The target is a zinc-binding protein from Methanocalculus, possibly just one domain of it: MSYTIITCSGISNTGKLTTRSAALLYQRCAGEIDCCIPATRECEVIDEVLRHTEELLILDGCTDCCALKKIHHLQRRPDHHIIATECGIVKNGMKEPTFSEIEELTAVIQKRIKRG

The starting binder is a nanobody (VHH): QVQLVESGGGLVQAGGSLRLSCAASGITFRLYNMAWYRQDPGKQRALVARITSNGRTIYDDSVKGRFTISRDNAKNTVHLQMNSLKPEDTAVYYCNALTYTGEEDYWGQGTQVTVSS

Here is the predicted structure of the unmutated complex.
């Protein structure tokens, strides 16, 4: 089973965290992750990737859910949806995410993928 | 400064074969997911085949079993072996490079493939 990760990739710490955790996960779980792509990319690019996606993981930084909204606009539903602030990570302006935060979110994602 | 240069297109009879090549420069090639797209006049580009940075391959259903994508990280090249060609395979074929984070992509100039009856 292979995954595509769509990240919110916003400028907040939690938005940046989605990008950083997806990149780390891709490197650790290369056999399970086919593609990472930010929700900020053009709809045509995202839609083409989704057309060839087996499993879809949406990774949002906060409850604004920018990535989920983008996917709903493209009429696709996620197989998994993870919101960083709901995993105990605190939104803290535009600061860079810490390594500890990146590891924590990445571990949550890995556990979710392995259960599915 | 990034360049993707396609070659190998041309005119071929139905049932024949072509091998497209794409030479990449100005990128750290092994960190990119490479792909071939096609474009018909007046339409959006459509994925034909992708090979990820870790070597997984993805094919559009219309070419599965007939086309093979491969990459050579030592030579910074990606190839598309096109067998059992049909007139409907006629299109401009583009090489695409997408970072593994999906944040940036680059396109070649395209190479024409024409399959006659």
């Amino acid at each position: 089973m292979s995954y595509t990760i769509i990240t919110c990739s916003g400028i907040s710490n939690t938005g940046k965290l989605t990008t950083r955790s997806a990149a780390l996960l891709y490197q650790r779980c290369a056999g399970e992750i086919d593609c990472c792509i930010p929700a900020t990319r053009e709809c045509e690019v995202i839609d083409e990737v989704l057309r060839h996606t087996e499993e879809l993981l949406i990774l949002d930084g906060c409850t604004d859910c920018c990535a989920l909204k983008k996917i709903h606009h493209l009429q696709r539903r996620p197989d998994h949806h993870i919101i960083a602030t709901e995993c105990g990570i605190v939104k803290n302006g535009m600061k860079e995410p810490t390594f500890s935060e990146i590891e924590e979110l990445t571990a949550v994602i890995q556990k979710r993928i392995k259960r599915g | 400064q990034v360049q993707l240069v396609e070659s190998g297109g041309g005119l071929v009879q139905a049932g024949g074969s072509l091998r497209l090549s794409c030479a990449a420069s100005g990128i750290t090639f092994r960190l990119y997911n490479m792909a071939w797209y096609r474009q018909d006049p007046g339409k959006q580009r459509a994925l034909v085949a992708r090979i990820t940075s870790n070597g997984r391959t993805i094919y559009d259903d219309s070419v599965k079993g007939r086309f093979t994508i491969s990459r050579d990280n030592a030579k910074n090249t990606v190839h598309l072996q096109m067998n059992s060609l049909k007139p409907e395979d006629t299109a401009v074929y583009y090489c695409n490079a997408l970072t593994y984070t999906g944040e940036e992509d680059y396109w070649g100039q395209g190479t024409q493939v024409t399959v006659s009856s």

Residues are numbered sequentially along each chain, not by an antibody scheme. Every structure here, and every gain, loss or tie, is computed rather than measured.

The site centres on a target strand, C35 to P38, with D34 just before it and R41 in the loop beyond. One target helix presents T19, A22, A23, Y26 and Q27, then leads into a loop carrying A30, G31 and I33. Another presents V45, E48, V49 and H52.

The nanobody's CDR3 lies against the first helix, makes a backbone hydrogen bond with target C36 and forms a salt bridge with target R41. CDR2 covers the region from target Y26 to D34, CDR1 adds a hydrogen bond to Y26, and the binder's framework residues Y37 and L47 rest on target E48. Each trial mutates the reference, meaning the best design so far, and is compared with it.

## Trial 1: T52N/G102L/E103D

Binder T52, in CDR2, rests against target D34. In CDR3, the G102 backbone hydrogen-bonds to target C36 and R41, and E103 touches target T19. The triple mutant is far less likely to bind, by the model, and is dropped. It has no reliable bound pose. Leucine may crowd the close backbone approach at 102, but the three mutations cannot be separated here.

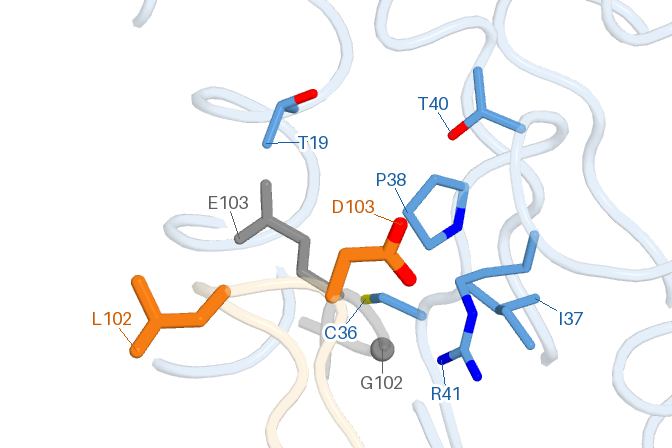
G102L and E103D laid onto the reference pose near target T19, C36 and R41, with old side chains gray, new ones orange and target residues blue. Here and below, any dashes link polar atoms that lie close in one sampled model; only those that persist from model to model count as bonds in the text.

## Trial 2: Y100W

Y100 in CDR3 lies against target A23 and Y26 and hydrogen-bonds to Q27. With tryptophan there, the design is a poorer predicted binder, so tyrosine stays. The model cannot place this variant with confidence. Possibly the larger ring fits the helix face less well, or the tyrosine hydroxyl is missed.

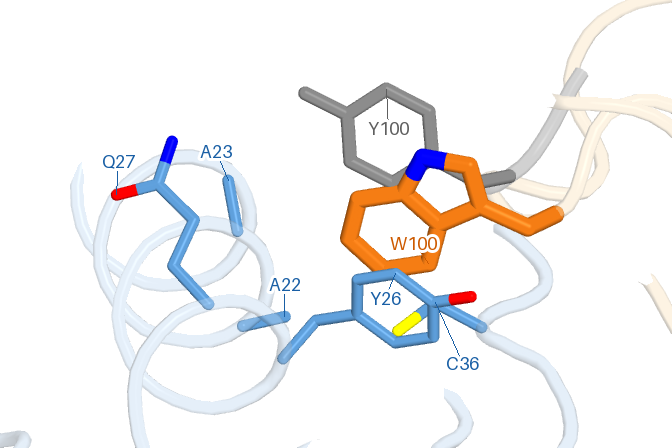
Y100W beside target A22, A23, Y26, Q27 and C36.

## Trial 3: T101M

The next CDR3 residue, T101, contacts target A23. The modelled interface improves with methionine, and this design becomes the reference. M101 reaches target T19, A22, A23 and C36, although binder L47 loses its packing against target E48. The likely explanation is that a long, flexible, nonpolar side chain fills space between the helix and the strand that short, branched threonine cannot reach.

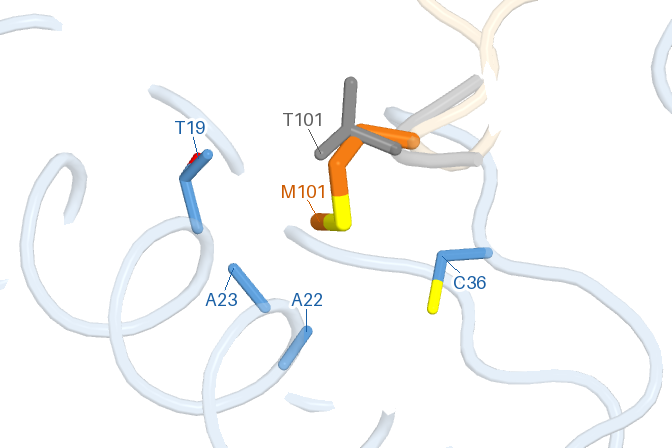
T101M among target T19, A22, A23 and C36.

## Trial 4: D105E

Binder D105, in CDR3, forms the salt bridge with target R41. Glutamate keeps the charge and adds one methylene. The variant is expected to be a weaker binder and is set aside. E105 still pairs with R41, so the contacts do not explain the loss, though a longer side chain may cost more to hold in place.

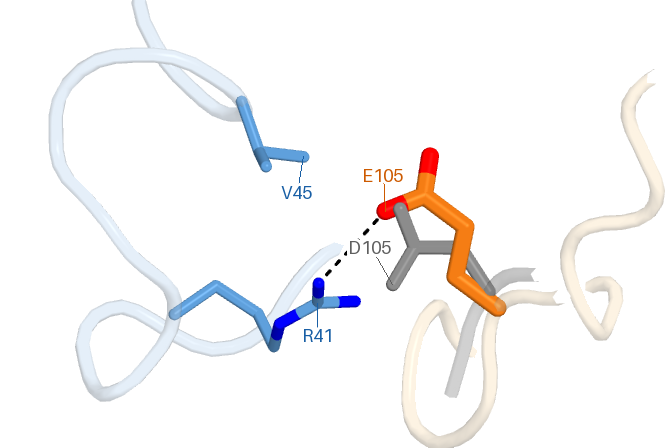
D105E with target R41 and V45.

## Trial 5: L98M/G102E/D105S

All three positions are in CDR3. L98 only grazes target C35 and R41, G102 bonds through its backbone to C36 and R41, and D105 pairs with R41. The combination is predicted to destabilize the complex severely, leaving the reference unchanged. No dependable pose emerges. Adding a side chain at 102 and removing the charge at 105 are both plausible causes.

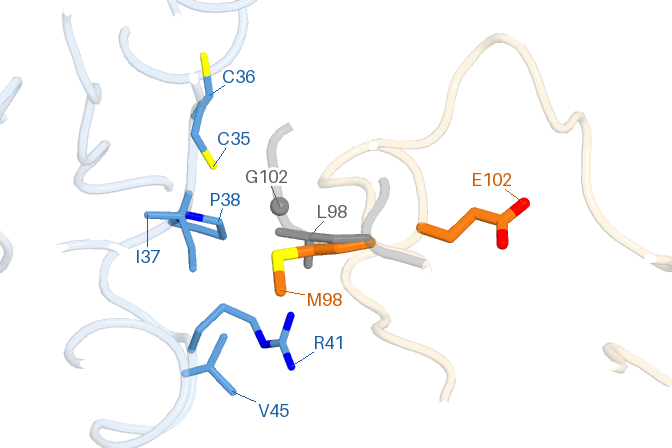
G102E and L98M laid onto the reference pose, near target C35 to P38, R41 and V45.

## Trial 6: N54Y

In the current reference, CDR2 residue N54 leans on target Y26. Tyrosine leaves predicted binding about the same and is not carried forward. Y54 touches target Y26, G31 and I33 and hydrogen-bonds to D34 and the I33 backbone, while the backbone of binder E103 gains a bond to target R41. The added contacts bring no clear benefit, perhaps because burying polar groups costs about as much as their new bonds return.

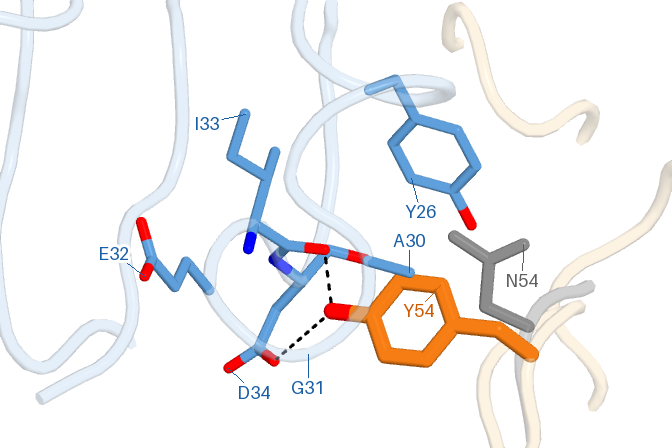
N54Y beside target Y26 and the loop from A30 to D34.

## Trial 7: Y100W

This mutation now comes with M101 next door, in a reference where binder Y100 rests against target Y26. The modelled interface deteriorates, and Y100 is kept. This time there is a pose, in which W100 also contacts Y26, so no lost contact accounts for the result. Two losses in two backgrounds suggest that tyrosine's size or shape suits this spot better.

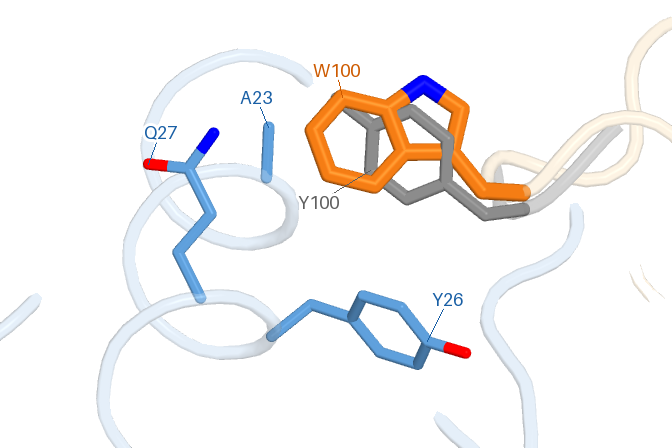
Y100W with target A23, Y26 and Q27.

## Trial 8: G102E

Here binder G102, whose backbone bonds to target C36 and R41, is mutated alone. The result is a much poorer predicted binder with no trustworthy pose, and glycine stays. Glutamate might look like a partner for R41, but the backbone probably sits too close to the strand to allow a side chain, or needs a conformation that favors glycine. Replacing G102 could therefore be enough to explain trials 1 and 5, although that does not clear their other mutations.

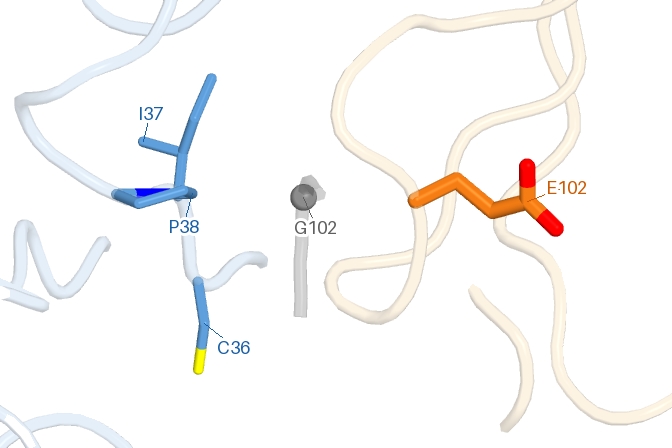
G102E laid onto the reference pose beside target C36, I37 and P38.

## Trial 9: R56W

R56 in CDR2 forms a salt bridge with target D34, hydrogen-bonds to S2 and the G31 backbone, and lies against G31. The tryptophan variant is less likely to bind, by the model, and is discarded. W56 retains only the packing against G31. New hydrogen bonds appear elsewhere, from binder Q44 to target R51 and from the binder L47 backbone to target H52, but they apparently cannot make up for arginine's charge and polar contacts.

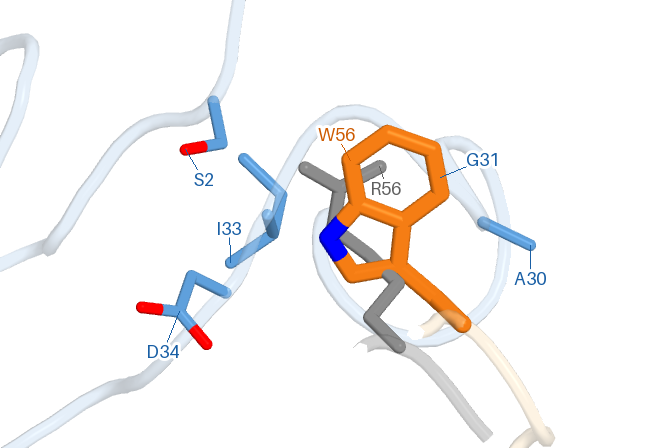
R56W near target S2, G31 and D34.

## Trial 10: N54E/Y59L/E104Y

In CDR2, N54 touches target Y26 and Y59 has no consistent target contact. In CDR3, E104 just brushes target R41. This variant is expected to be a far weaker binder, so the reference stands. Its placement is too uncertain to read contacts from. A new negative charge near target D34 could be unfavorable, as could losing one near R41, but no mutation is isolated.

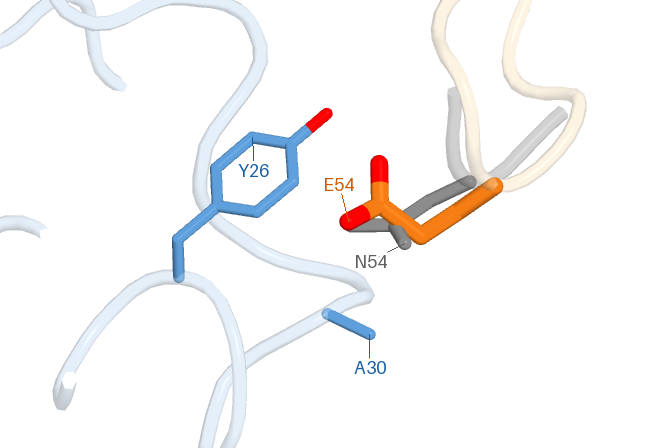
N54E laid onto the reference pose near target Y26 and A30.

## Trial 11: T52Y

Binder T52 sits against target D34, at the entry to the strand. Tyrosine is predicted to stabilize the complex and joins M101 in the reference. Y52 covers both D34 and C35, probably because its ring spans more surface than threonine can.

Its neighbours adjust too. Binder N54 trades its contact with target Y26 for hydrogen bonds to D34 and the I33 backbone, and binder L47 again packs against target E48. Binder N33 loses its bond to target Y26, and binder R56 its bond to the target G31 backbone. The gain may reflect this whole rearrangement.

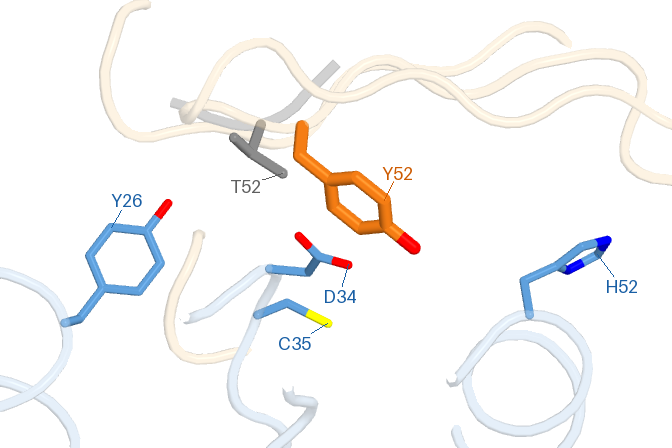
T52Y with target Y26, D34, C35 and H52.

## Trial 12: N33M/N54W/L98M

N33 in CDR1 now makes only glancing contact with target Y26, D34 and C35. Binder N54 hydrogen-bonds to target D34 and the I33 backbone, and binder L98 skims target R41 and V49. Together the mutations give a better predicted binder, and all three enter the reference.

M33 settles against target C35. W54 hydrogen-bonds to target Y26 and lies across Y26, A30 and G31, while M98 stays marginal, near target I37, R41 and V45. Target E48 also gains a hydrogen bond from binder Y37 and a salt bridge from binder R50. More nonpolar coverage at 33 and 54 is a reasonable explanation, but the credit belongs to the set, especially as an aromatic at 54 alone is neutral in trial 6.

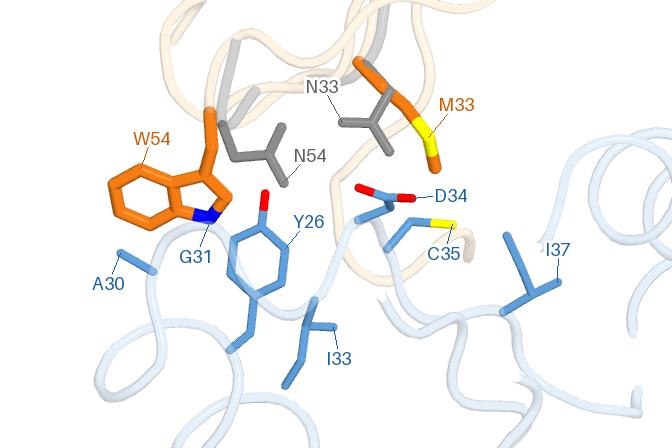
N54W and N33M with target Y26, A30, G31, D34 and C35.

## Trial 13: D105Y

Binder D105 still holds its salt bridge with target R41. Tyrosine is predicted to destabilize the complex and is not kept. Y105 packs against target V45 instead, and the binder E103 backbone picks up a bond to R41. These seem to be poor compensation for the ion pair. Taken with D105E, this suggests that both charge and length matter here.

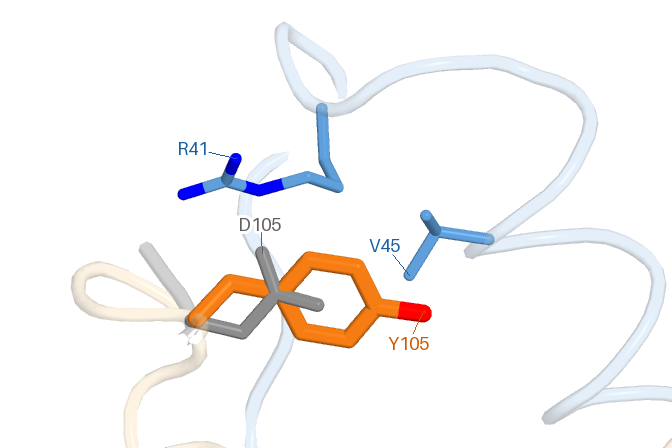
D105Y with target R41 and V45.

## Trial 14: R56V

In this reference, binder R56 forms salt bridges with target D34 and E54 and hydrogen-bonds to S2. With valine the design is much less likely to bind, by the model, so arginine stays. No convincing pose is found. Valine has neither the reach nor the charge to engage those acids, and since bulky tryptophan also loses, size alone is unlikely to be what this position needs.

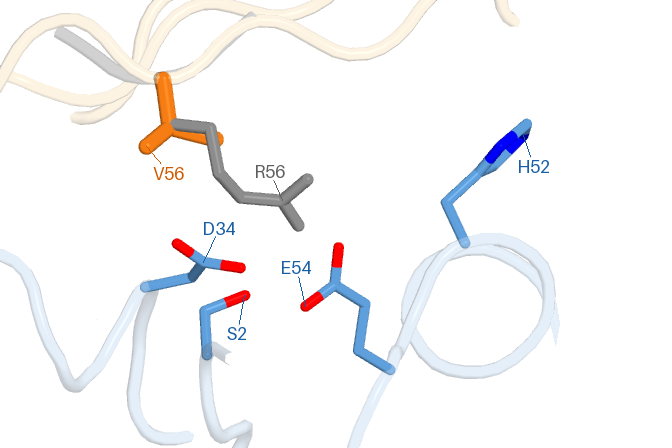
R56V laid onto the reference pose near target S2, D34, H52 and E54.

## Trial 15: Y52D

Binder Y52 lies over target D34 and C35. With aspartate the modelled interface deteriorates sharply, and tyrosine is retained. D52 hardly reaches target Y26 and D34. Binder Y37 and R50 lose their polar links to target E48, and binder S53 loses its bond to target Y26. New contacts from binder L47 to target E48 and H52, and from binder R56 to the target I33 backbone, do not compensate. The mutation probably costs twice, removing the ring's packing and placing a negative charge near D34.

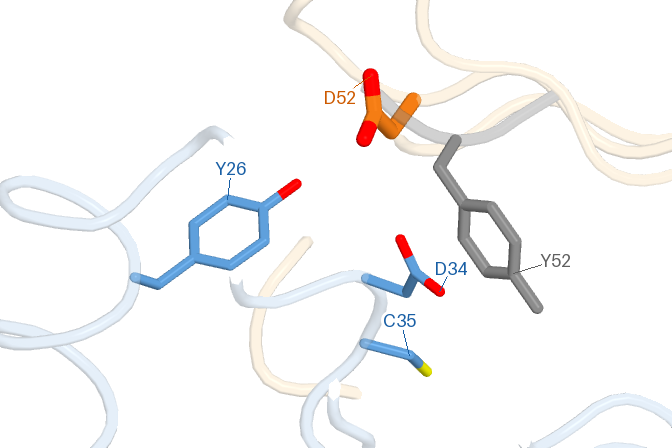
Y52D beside target Y26, D34 and C35.

## Trial 16: E103V

E103 in CDR3 has only faint contact with target T19, P38 and R41. The valine variant is expected to be a weaker binder and is dropped. V103 is similarly peripheral, near P38 and R41, so the contacts offer little explanation. Glutamate may attract R41 from a distance, or branched valine may disturb the backbone next to G102.

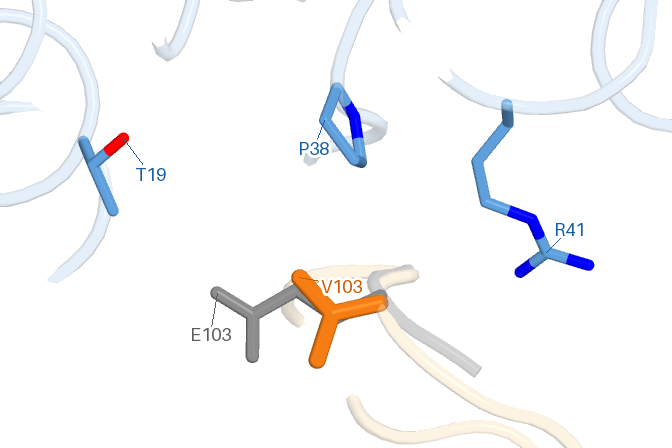
E103V near target T19, P38 and R41.

## The resulting design

The best design overall carries N33M/T52Y/N54W/L98M/T101M: QVQLVESGGGLVQAGGSLRLSCAASGITFRLYMMAWYRQDPGKQRALVARIYSWGRTIYDDSVKGRFTISRDNAKNTVHLQMNSLKPEDTAVYYCNAMTYMGEEDYWGQGTQVTVSS

It is a far better predicted binder than the starting nanobody, and its interface is modelled with confidence.

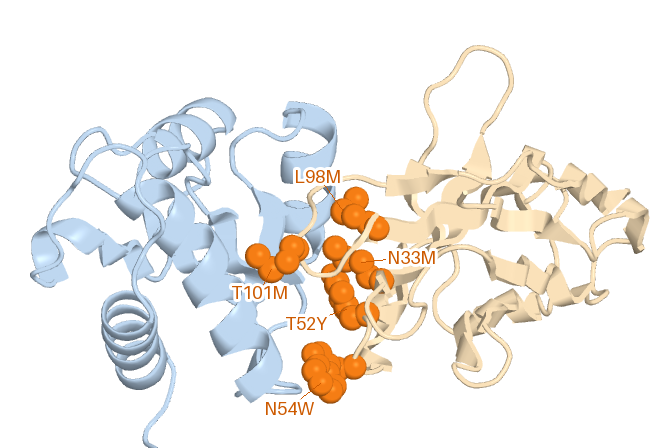
The whole final complex, with the target pale blue, the binder pale orange and side chains that differ from the start as orange spheres.

## What this target wants

In CDR3, the predictions favor a close backbone fit to the target strand, with binder Y100 and G102 both hydrogen-bonded to the C36 backbone. That means glycine at 102 and tyrosine rather than tryptophan at 100, against target A23 and Y26. Between them, a long nonpolar side chain such as methionine at 101 spans target T19, A22, A23 and C36. Aspartate at 105 is the preferred partner for target R41.

In CDR2, they favor tyrosine at 52 over target D34 and C35, and arginine at 56 pairing with target D34 and E54. Binder M33, W54 and M98 are supported only as a group. Binder Y37, L47 and R50 engage target E48, binder S53 bonds to target Y26, and binder I58 touches target H52, but none of these positions is tested by mutation.

The predictions argue against adding a side chain at 102, placing an acid at 52, removing the charge at 56 or 105, or lengthening the acid at 105. They also prefer glutamate to valine at 103, so even a position with little direct contact should not be assumed free to change.